Interviewer: The target is nucleic acid binding protein 2 from Sarcopterygii: LLKMTTETFVKDIKPGLKNLNVIFIVLETEQRNISKTKDGHEVRTCKVADKTGSINISVWDDIGSLIQPGDIIRLTKGYASVFKGCLTLYTGRGGDLQKIGE

The starting nanobody, numbered sequentially, is: QVQLVESGGGSVQPGESLRLSCQASGRISDLSGVAWYRQAPGKQRELVARISSTGSAAYGDSAWGRFTISRDNTRNTVYLQMTSLNVEDTAVYYCNGERYLSLSRYNYEEYWGRGTQVTVSS

Designer: All the structures and binding outcomes here are computed, and none comes from an experiment.

Interviewer: The first mutant combines Tyr100→Arg and Arg105→Lys in the binder's CDR3. Tyr100 hydrogen-bonds to the target's Asp61 and rests against Ile63, while Arg105 lies on the target's Trp60. What happens?

Designer: Predicted binding is much weaker, and no reliable pose emerges. Losing the aromatic ring or the flat guanidinium group could each matter, but their effects can't be separated.

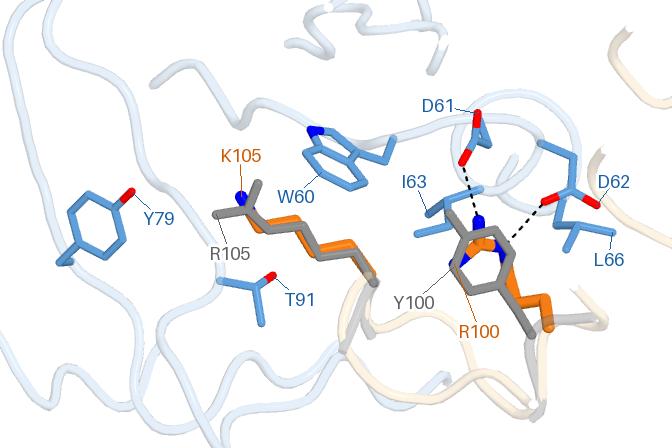
Tyr100→Arg and Arg105→Lys near the target's Trp60, Asp61 and Ile63, with old side chains gray, new ones orange and target residues blue. The close-ups each come from a single predicted structure, whose polar contacts are dashed; some don't hold up in repeat predictions, and the text doesn't count them.

Interviewer: Next come Leu103→Trp and Ser104→Gly, also in CDR3. Leu103 touches the target's Ile63, Leu66 and Leu97; Ser104 meets its Asp96 and hydrogen-bonds to the Gly95 backbone.

Designer: Predicted affinity increases, and this becomes the parent sequence. Trp103 keeps the leucine's partners, reaches the target's Ile67, Ile73 and Lys99, and forms a backbone-to-backbone hydrogen bond with Leu97. Gly104's backbone bonds to Asp96, and the binder's Ser53 gains a bond to the target's Asp62. The larger ring probably fills this hydrophobic patch better, though glycine may contribute too.

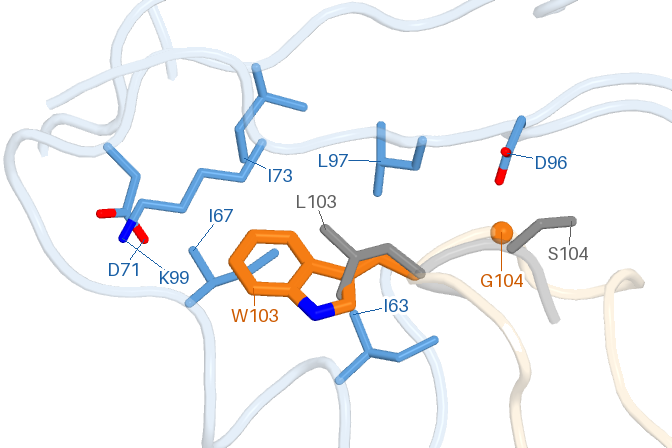
Leu103→Trp and Ser104→Gly beside the target's Ile63, Ile67, Ile73, Asp96 and Leu97.

Interviewer: What about Ala58→Thr in CDR2 with Glu98→Asn in CDR3? Ala58 grazes the target's Lys36 and Gly40, and Glu98 sits near its Asp61.

Designer: The pair is predicted to improve binding, so both enter the parent sequence. Thr58 hydrogen-bonds to Lys36 and rests on Gly40. Asn98 only brushes the target's His41, to which the binder's Arg50 gains a hydrogen bond. The benefit could come from the new bonds, from relieving repulsion between two acids, or both.

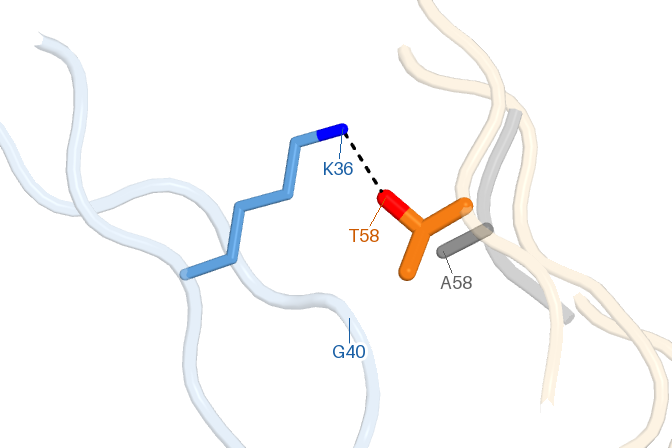
Ala58→Thr with the target's Lys36 and Gly40.

Interviewer: And Arg99→Lys? This CDR3 arginine has no consistent contact with the target.

Designer: Predicted binding is essentially unchanged, and the parent sequence stays. Lysine finds no lasting partner either and keeps the charge, so the interface probably sees little difference.

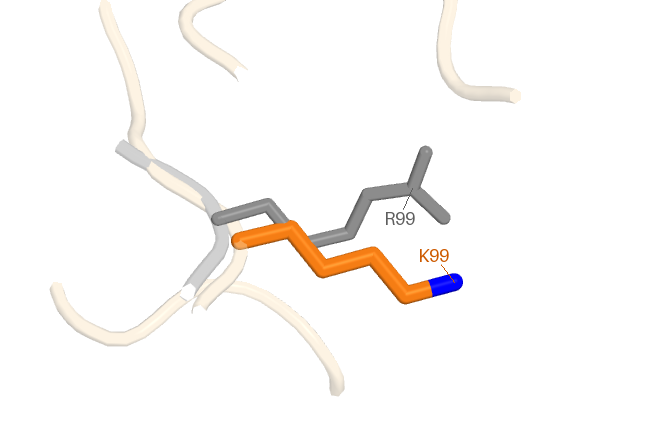
Arg99→Lys, with no target residue near enough to draw.

Interviewer: How about Gly104→Ala, where the backbone bonds to the target's Asp96?

Designer: It is predicted to bind worse, so glycine stays. Alanine touches Asp96 without that hydrogen bond. Even a methyl group may restrict the shape the loop takes here.

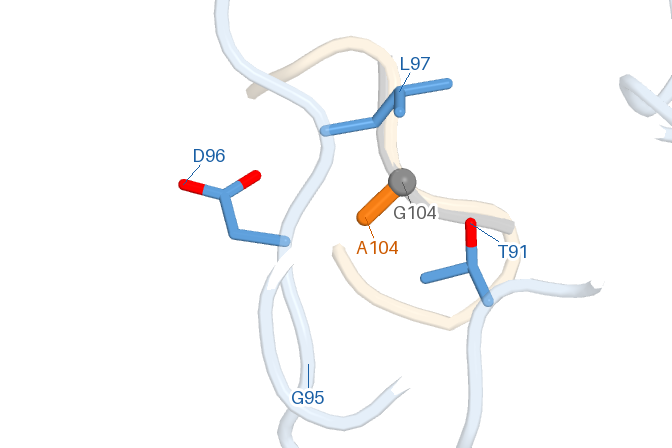
Gly104→Ala near the target's Gly95, Asp96 and Leu97.

Interviewer: Take Arg105→Ala with Tyr106→Phe. Arg105 covers the target's Trp60, and Tyr106 lies against its Gly92 and Arg93 loop.

Designer: Predicted affinity decreases sharply, with no dependable model of the complex. Alanine would leave Trp60 largely uncovered, which seems a likely cost, but the missing tyrosine hydroxyl may matter too.

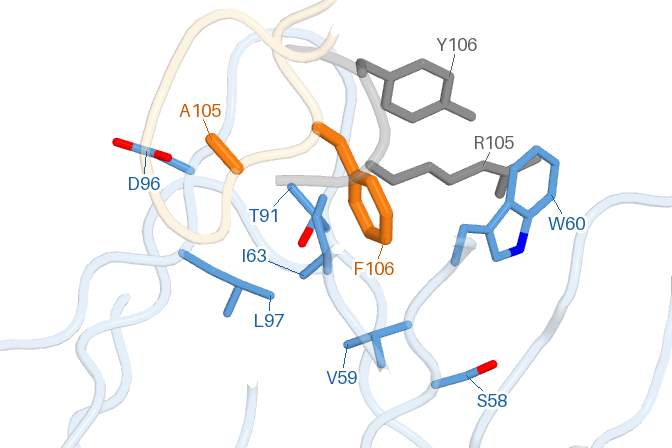
Arg105→Ala and Tyr106→Phe near the target's Trp60, Ile63 and Thr91.

Interviewer: Now Asn98→Arg, where the asparagine makes only glancing contact with the target's His41.

Designer: Predicted binding is stronger, and Arg98 joins the parent sequence. It lies against His41, hydrogen-bonds to it and forms a salt bridge with the target's Asp61. The binder's Ser32 and Arg105 also gain hydrogen bonds, to the target's Asp62 and Tyr79 respectively. Position 98 has gone from negative through neutral to positive, and a long, basic side chain appears to suit the neighboring acid.

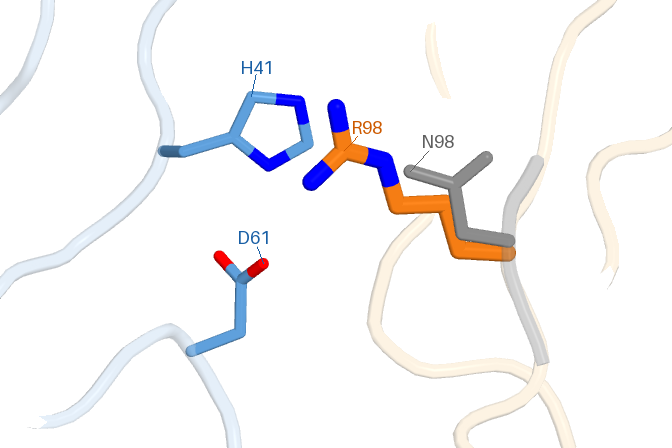
Asn98→Arg with the target's His41 and Asp61.

Interviewer: What does Tyr100→Phe do? The tyrosine touches the target's Asp61 and Ile63 and hydrogen-bonds to the former.

Designer: It is predicted to impair binding severely. The ring keeps both contacts, but the hydrogen bond goes with the hydroxyl. The binder also loses Arg98's salt bridge and Ser32's bond to Asp62, suggesting that this hydroxyl helps organize a wider polar network.

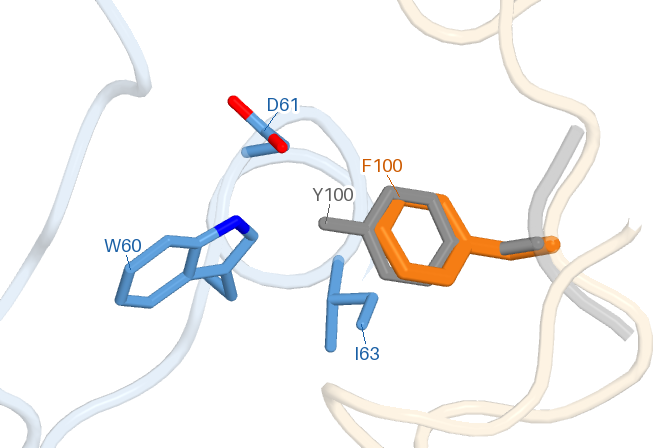
Tyr100→Phe beside the target's Trp60, Asp61 and Ile63.

Interviewer: Consider Ser56→Leu in CDR2 with Tyr106→Ile. Ser56 skims the target's Lys36 and Glu42, while Tyr106 rests on its Gly92 and Arg93.

Designer: This mutant is predicted to bind far worse, and its placement is uncertain. A branched isoleucine may fit that loop less well than a flat ring, or leucine may be unwelcome beside charged residues. The parent sequence stays.

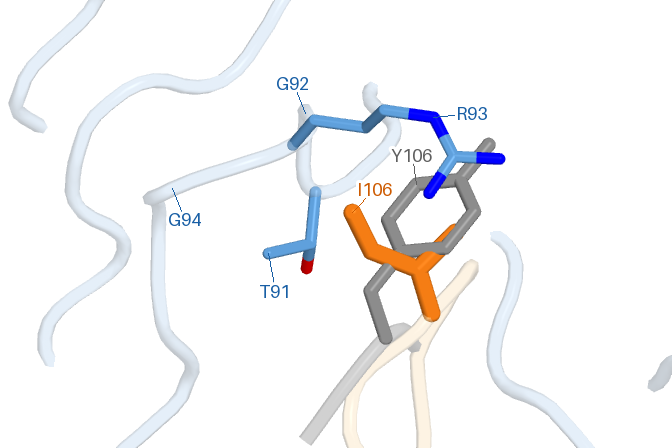
Tyr106→Ile, overlaid on the parent's pose, near the target's Thr91, Gly92 and Arg93.

Interviewer: And Ser102→Asn in CDR3? The serine hydrogen-bonds to the target's Asp96.

Designer: Predicted binding is much weaker. Asparagine touches Asp96 without bonding to it. The backbones of the binder's Trp103 and Arg105 gain hydrogen bonds to the target's Asp96 and Thr91 respectively, but Trp103 loses Ile73. The longer side chain may shift the loop and unseat the tryptophan.

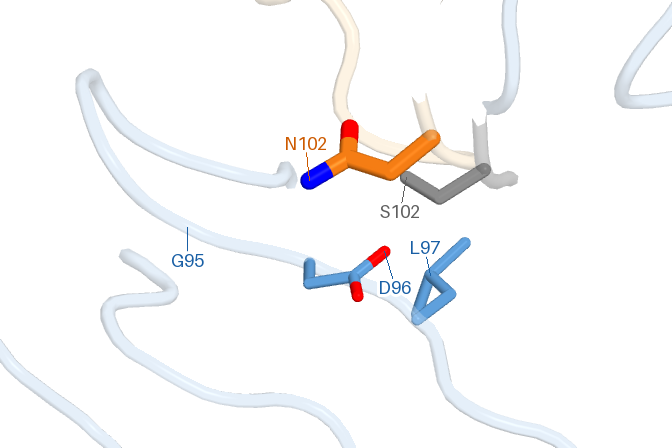
Ser102→Asn near the target's Gly95, Asp96 and Leu97.

Interviewer: Next is Arg50→Tyr in CDR2 with Tyr106→Glu. Arg50 lies along the target's Gly40 and His41, bonding to His41 and the Asp39 backbone. Tyr106 meets the target's Gly92 and Arg93.

Designer: There is a large drop in predicted affinity, and no trustworthy pose. Glutamate might seem a match for Arg93, but the pair gives up both a ring against that loop and an arginine's hydrogen-bond donors. Either loss could be responsible.

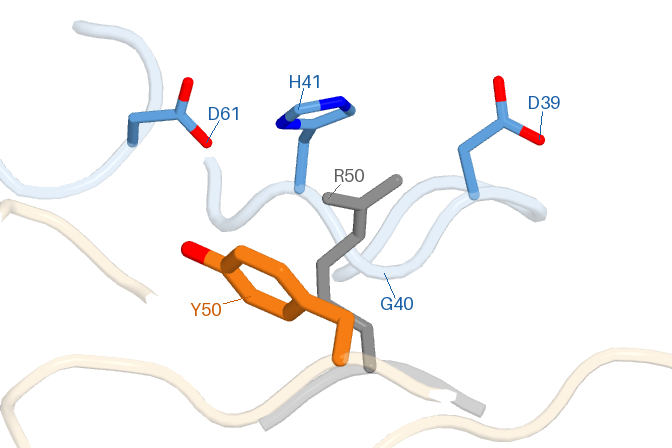
Arg50→Tyr near the target's Asp39, Gly40, His41 and Asp61.

Interviewer: What about Ala57→Ser in CDR2 with Arg105→Leu? Ala57 hardly reaches the target's Lys36; Arg105 lies on its Trp60 and bonds to Tyr79.

Designer: Together they are predicted to impair binding greatly. Ser57's backbone bonds to Lys36, and the binder makes new contacts with the target's Glu42 and Thr91. Leucine still touches Trp60 but cannot bond to Tyr79, while Arg98 loses its bonds to His41 and Asp61, and Ser32 its bond to Asp62. Hydrophobic contact alone may be insufficient at 105, though the serine's role isn't isolated.

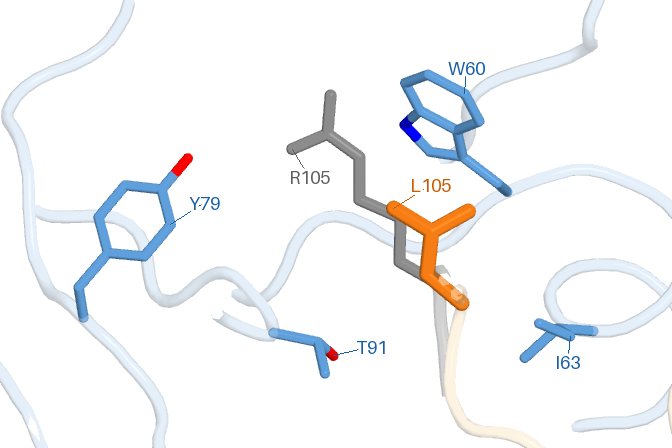
Arg105→Leu near the target's Trp60, Tyr79 and Thr91.

Interviewer: Then there is Ser102→Arg with Tyr106→Phe. The serine bonds to the target's Asp96, and the tyrosine sits against its Gly92 and Arg93.

Designer: Predicted binding is far weaker. Yet Arg102 forms a salt bridge with Asp96 and touches the target's Gln98, and Phe106 keeps the tyrosine's partners. The contacts don't explain the loss, although the asparagine mutant suggests that extra bulk at 102 could be involved.

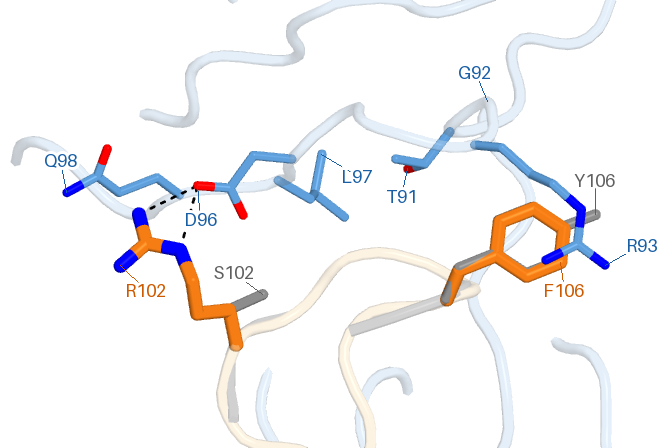
Ser102→Arg and Tyr106→Phe near the target's Gly92, Arg93, Asp96 and Gln98.

Interviewer: How does Ser102→Met fare by itself, replacing that same partner of the target's Asp96?

Designer: It is predicted to bind much worse. Methionine rests on Asp96 with no hydrogen bond. Polar, charged and nonpolar replacements here are all larger than serine, so I infer that the site favors a small hydroxyl-bearing residue.

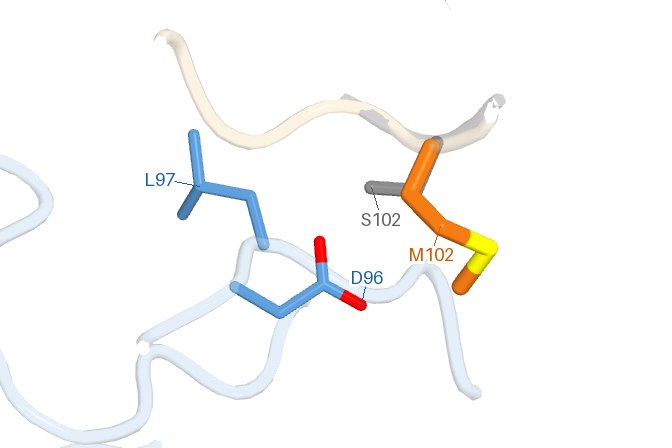
Ser102→Met beside the target's Asp96 and Leu97.

Interviewer: Suppose Trp103→Leu and Gly104→Ser restore the starting residues. Trp103 spans the target's hydrophobic patch from Ile63 to Leu97, and in this parent Gly104 lightly touches the target's Thr91, Asp96 and Leu97.

Designer: Predicted affinity decreases steeply. Leucine retains Ile63, Leu66, Ile67 and Leu97, but loses the target's Ile73 and Lys99 and the backbone bond to Leu97. Ser104 and Arg105 bond to the target's backbone at Gly95 and Thr91 respectively, while Ser53's bond to Asp62 and Arg98's salt bridge disappear. This supports tryptophan and glycine as a pair, without dividing the credit.

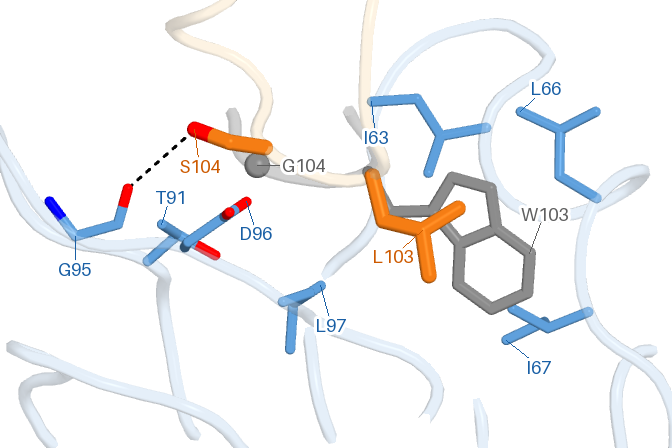
Trp103→Leu and Gly104→Ser near the target's Ile63, Leu66, Gly95, Asp96 and Leu97.

Interviewer: What of Arg50→Tyr with Asn107→Arg in CDR3? Arg50 bonds to the target's His41 and Asp39 backbone, and Asn107 to its Asp96 and Gly95 backbone.

Designer: The mutant is predicted to bind far worse. Tyr50 lies on Gly40 and His41 without hydrogen bonds, and Arg107 scarcely meets Gly95 and Asp96. The bonds from Ser32 and Arg98 go too. Both replacements remove polar anchors, which probably accounts for the loss.

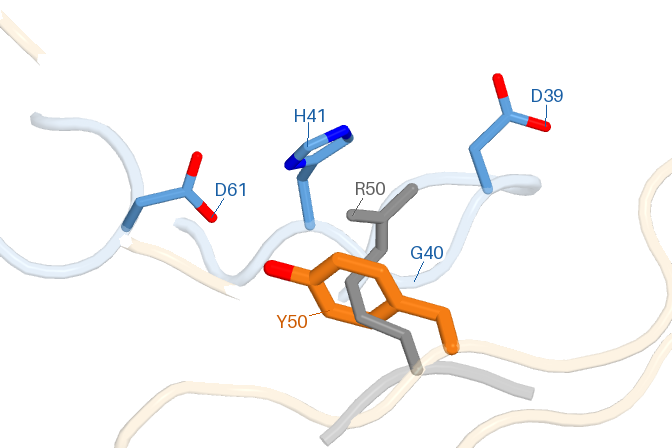
Arg50→Tyr beside the target's Asp39, Gly40, His41 and Asp61.

Interviewer: And Thr58→Gln with Arg105→Trp? Thr58 bonds to the target's Lys36 and touches Gly40; Arg105 engages its Trp60 and Tyr79.

Designer: Predicted binding weakens greatly, and the complex has no well-defined arrangement. Glutamine may be too long for threonine's place, or tryptophan too bulky and rigid for arginine's. Neither is kept.

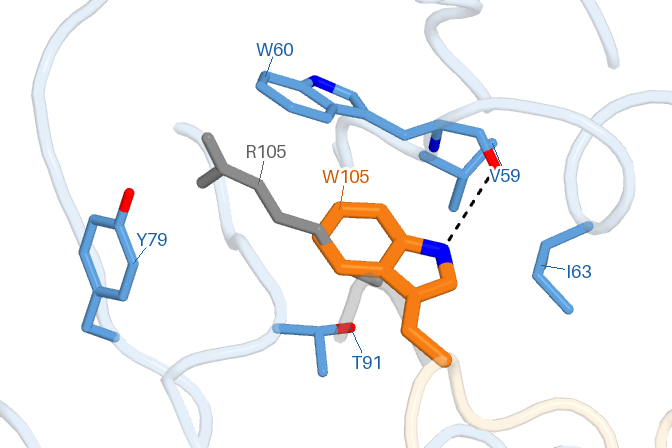
Arg105→Trp near the target's Trp60, Ile63 and Tyr79.

Interviewer: What happens with Tyr100→Arg and Trp103→Tyr? Tyr100 bonds to the target's Asp61, and both rings touch its Ile63, with Trp103 extending across the hydrophobic patch.

Designer: Predicted affinity is much lower, with no credible pose to inspect. Arginine removes the tyrosine hydroxyl that appeared important earlier, and a smaller ring at 103 may cover the patch less fully. Their separate effects are unknown.

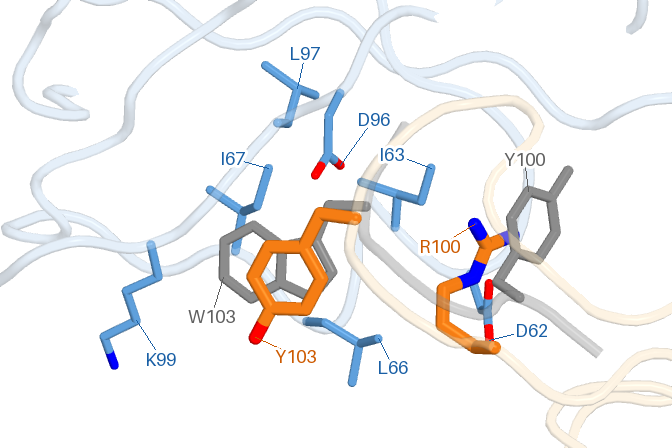
Tyr100→Arg and Trp103→Tyr near the target's Asp62, Ile63, Leu66 and Leu97.

Interviewer: Which design comes out best overall?

Designer: The one carrying Ala58→Thr, Glu98→Arg, Leu103→Trp and Ser104→Gly. It is predicted to bind far better than the start, with a confidently modelled interface. Its sequence is: QVQLVESGGGSVQPGESLRLSCQASGRISDLSGVAWYRQAPGKQRELVARISSTGSATYGDSAWGRFTISRDNTRNTVYLQMTSLNVEDTAVYYCNGRRYLSWGRYNYEEYWGRGTQVTVSS

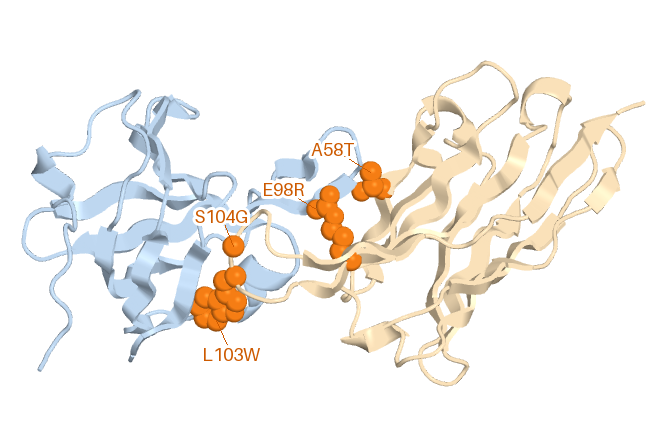
The whole final complex, with the target pale blue, the binder pale orange and side chains that differ from the start as orange spheres.

Interviewer: So what does this target want from a binder?

Designer: The predictions favor a large aromatic residue at binder position 103, covering the target's Ile63, Leu66, Ile67, Ile73 and Leu97, followed by glycine at 104. The target's acids call for well-placed polar partners: Arg98 and the Tyr100 hydroxyl for Asp61, Ser32 and Ser53 for Asp62, and compact Ser102 and Asn107 for Asp96.

They also favor keeping the binder's Arg50 against the target's Asp39 to His41, Thr58 at Lys36, Arg105 at Trp60 and Tyr79, and Tyr106 on Gly92 and Arg93. The evidence for these positions, as for 103 and 107, comes from paired replacements and is less direct.

The predictions argue against an acid at 98, removing the hydroxyl at 100, and larger side chains at 102 or 104. Positive charge seems to help only where it fits: predicted affinity increases with arginine at 98, but decreases in every mutant that introduces it at 100, 102 or 107, although each of those positions also faces an aspartate.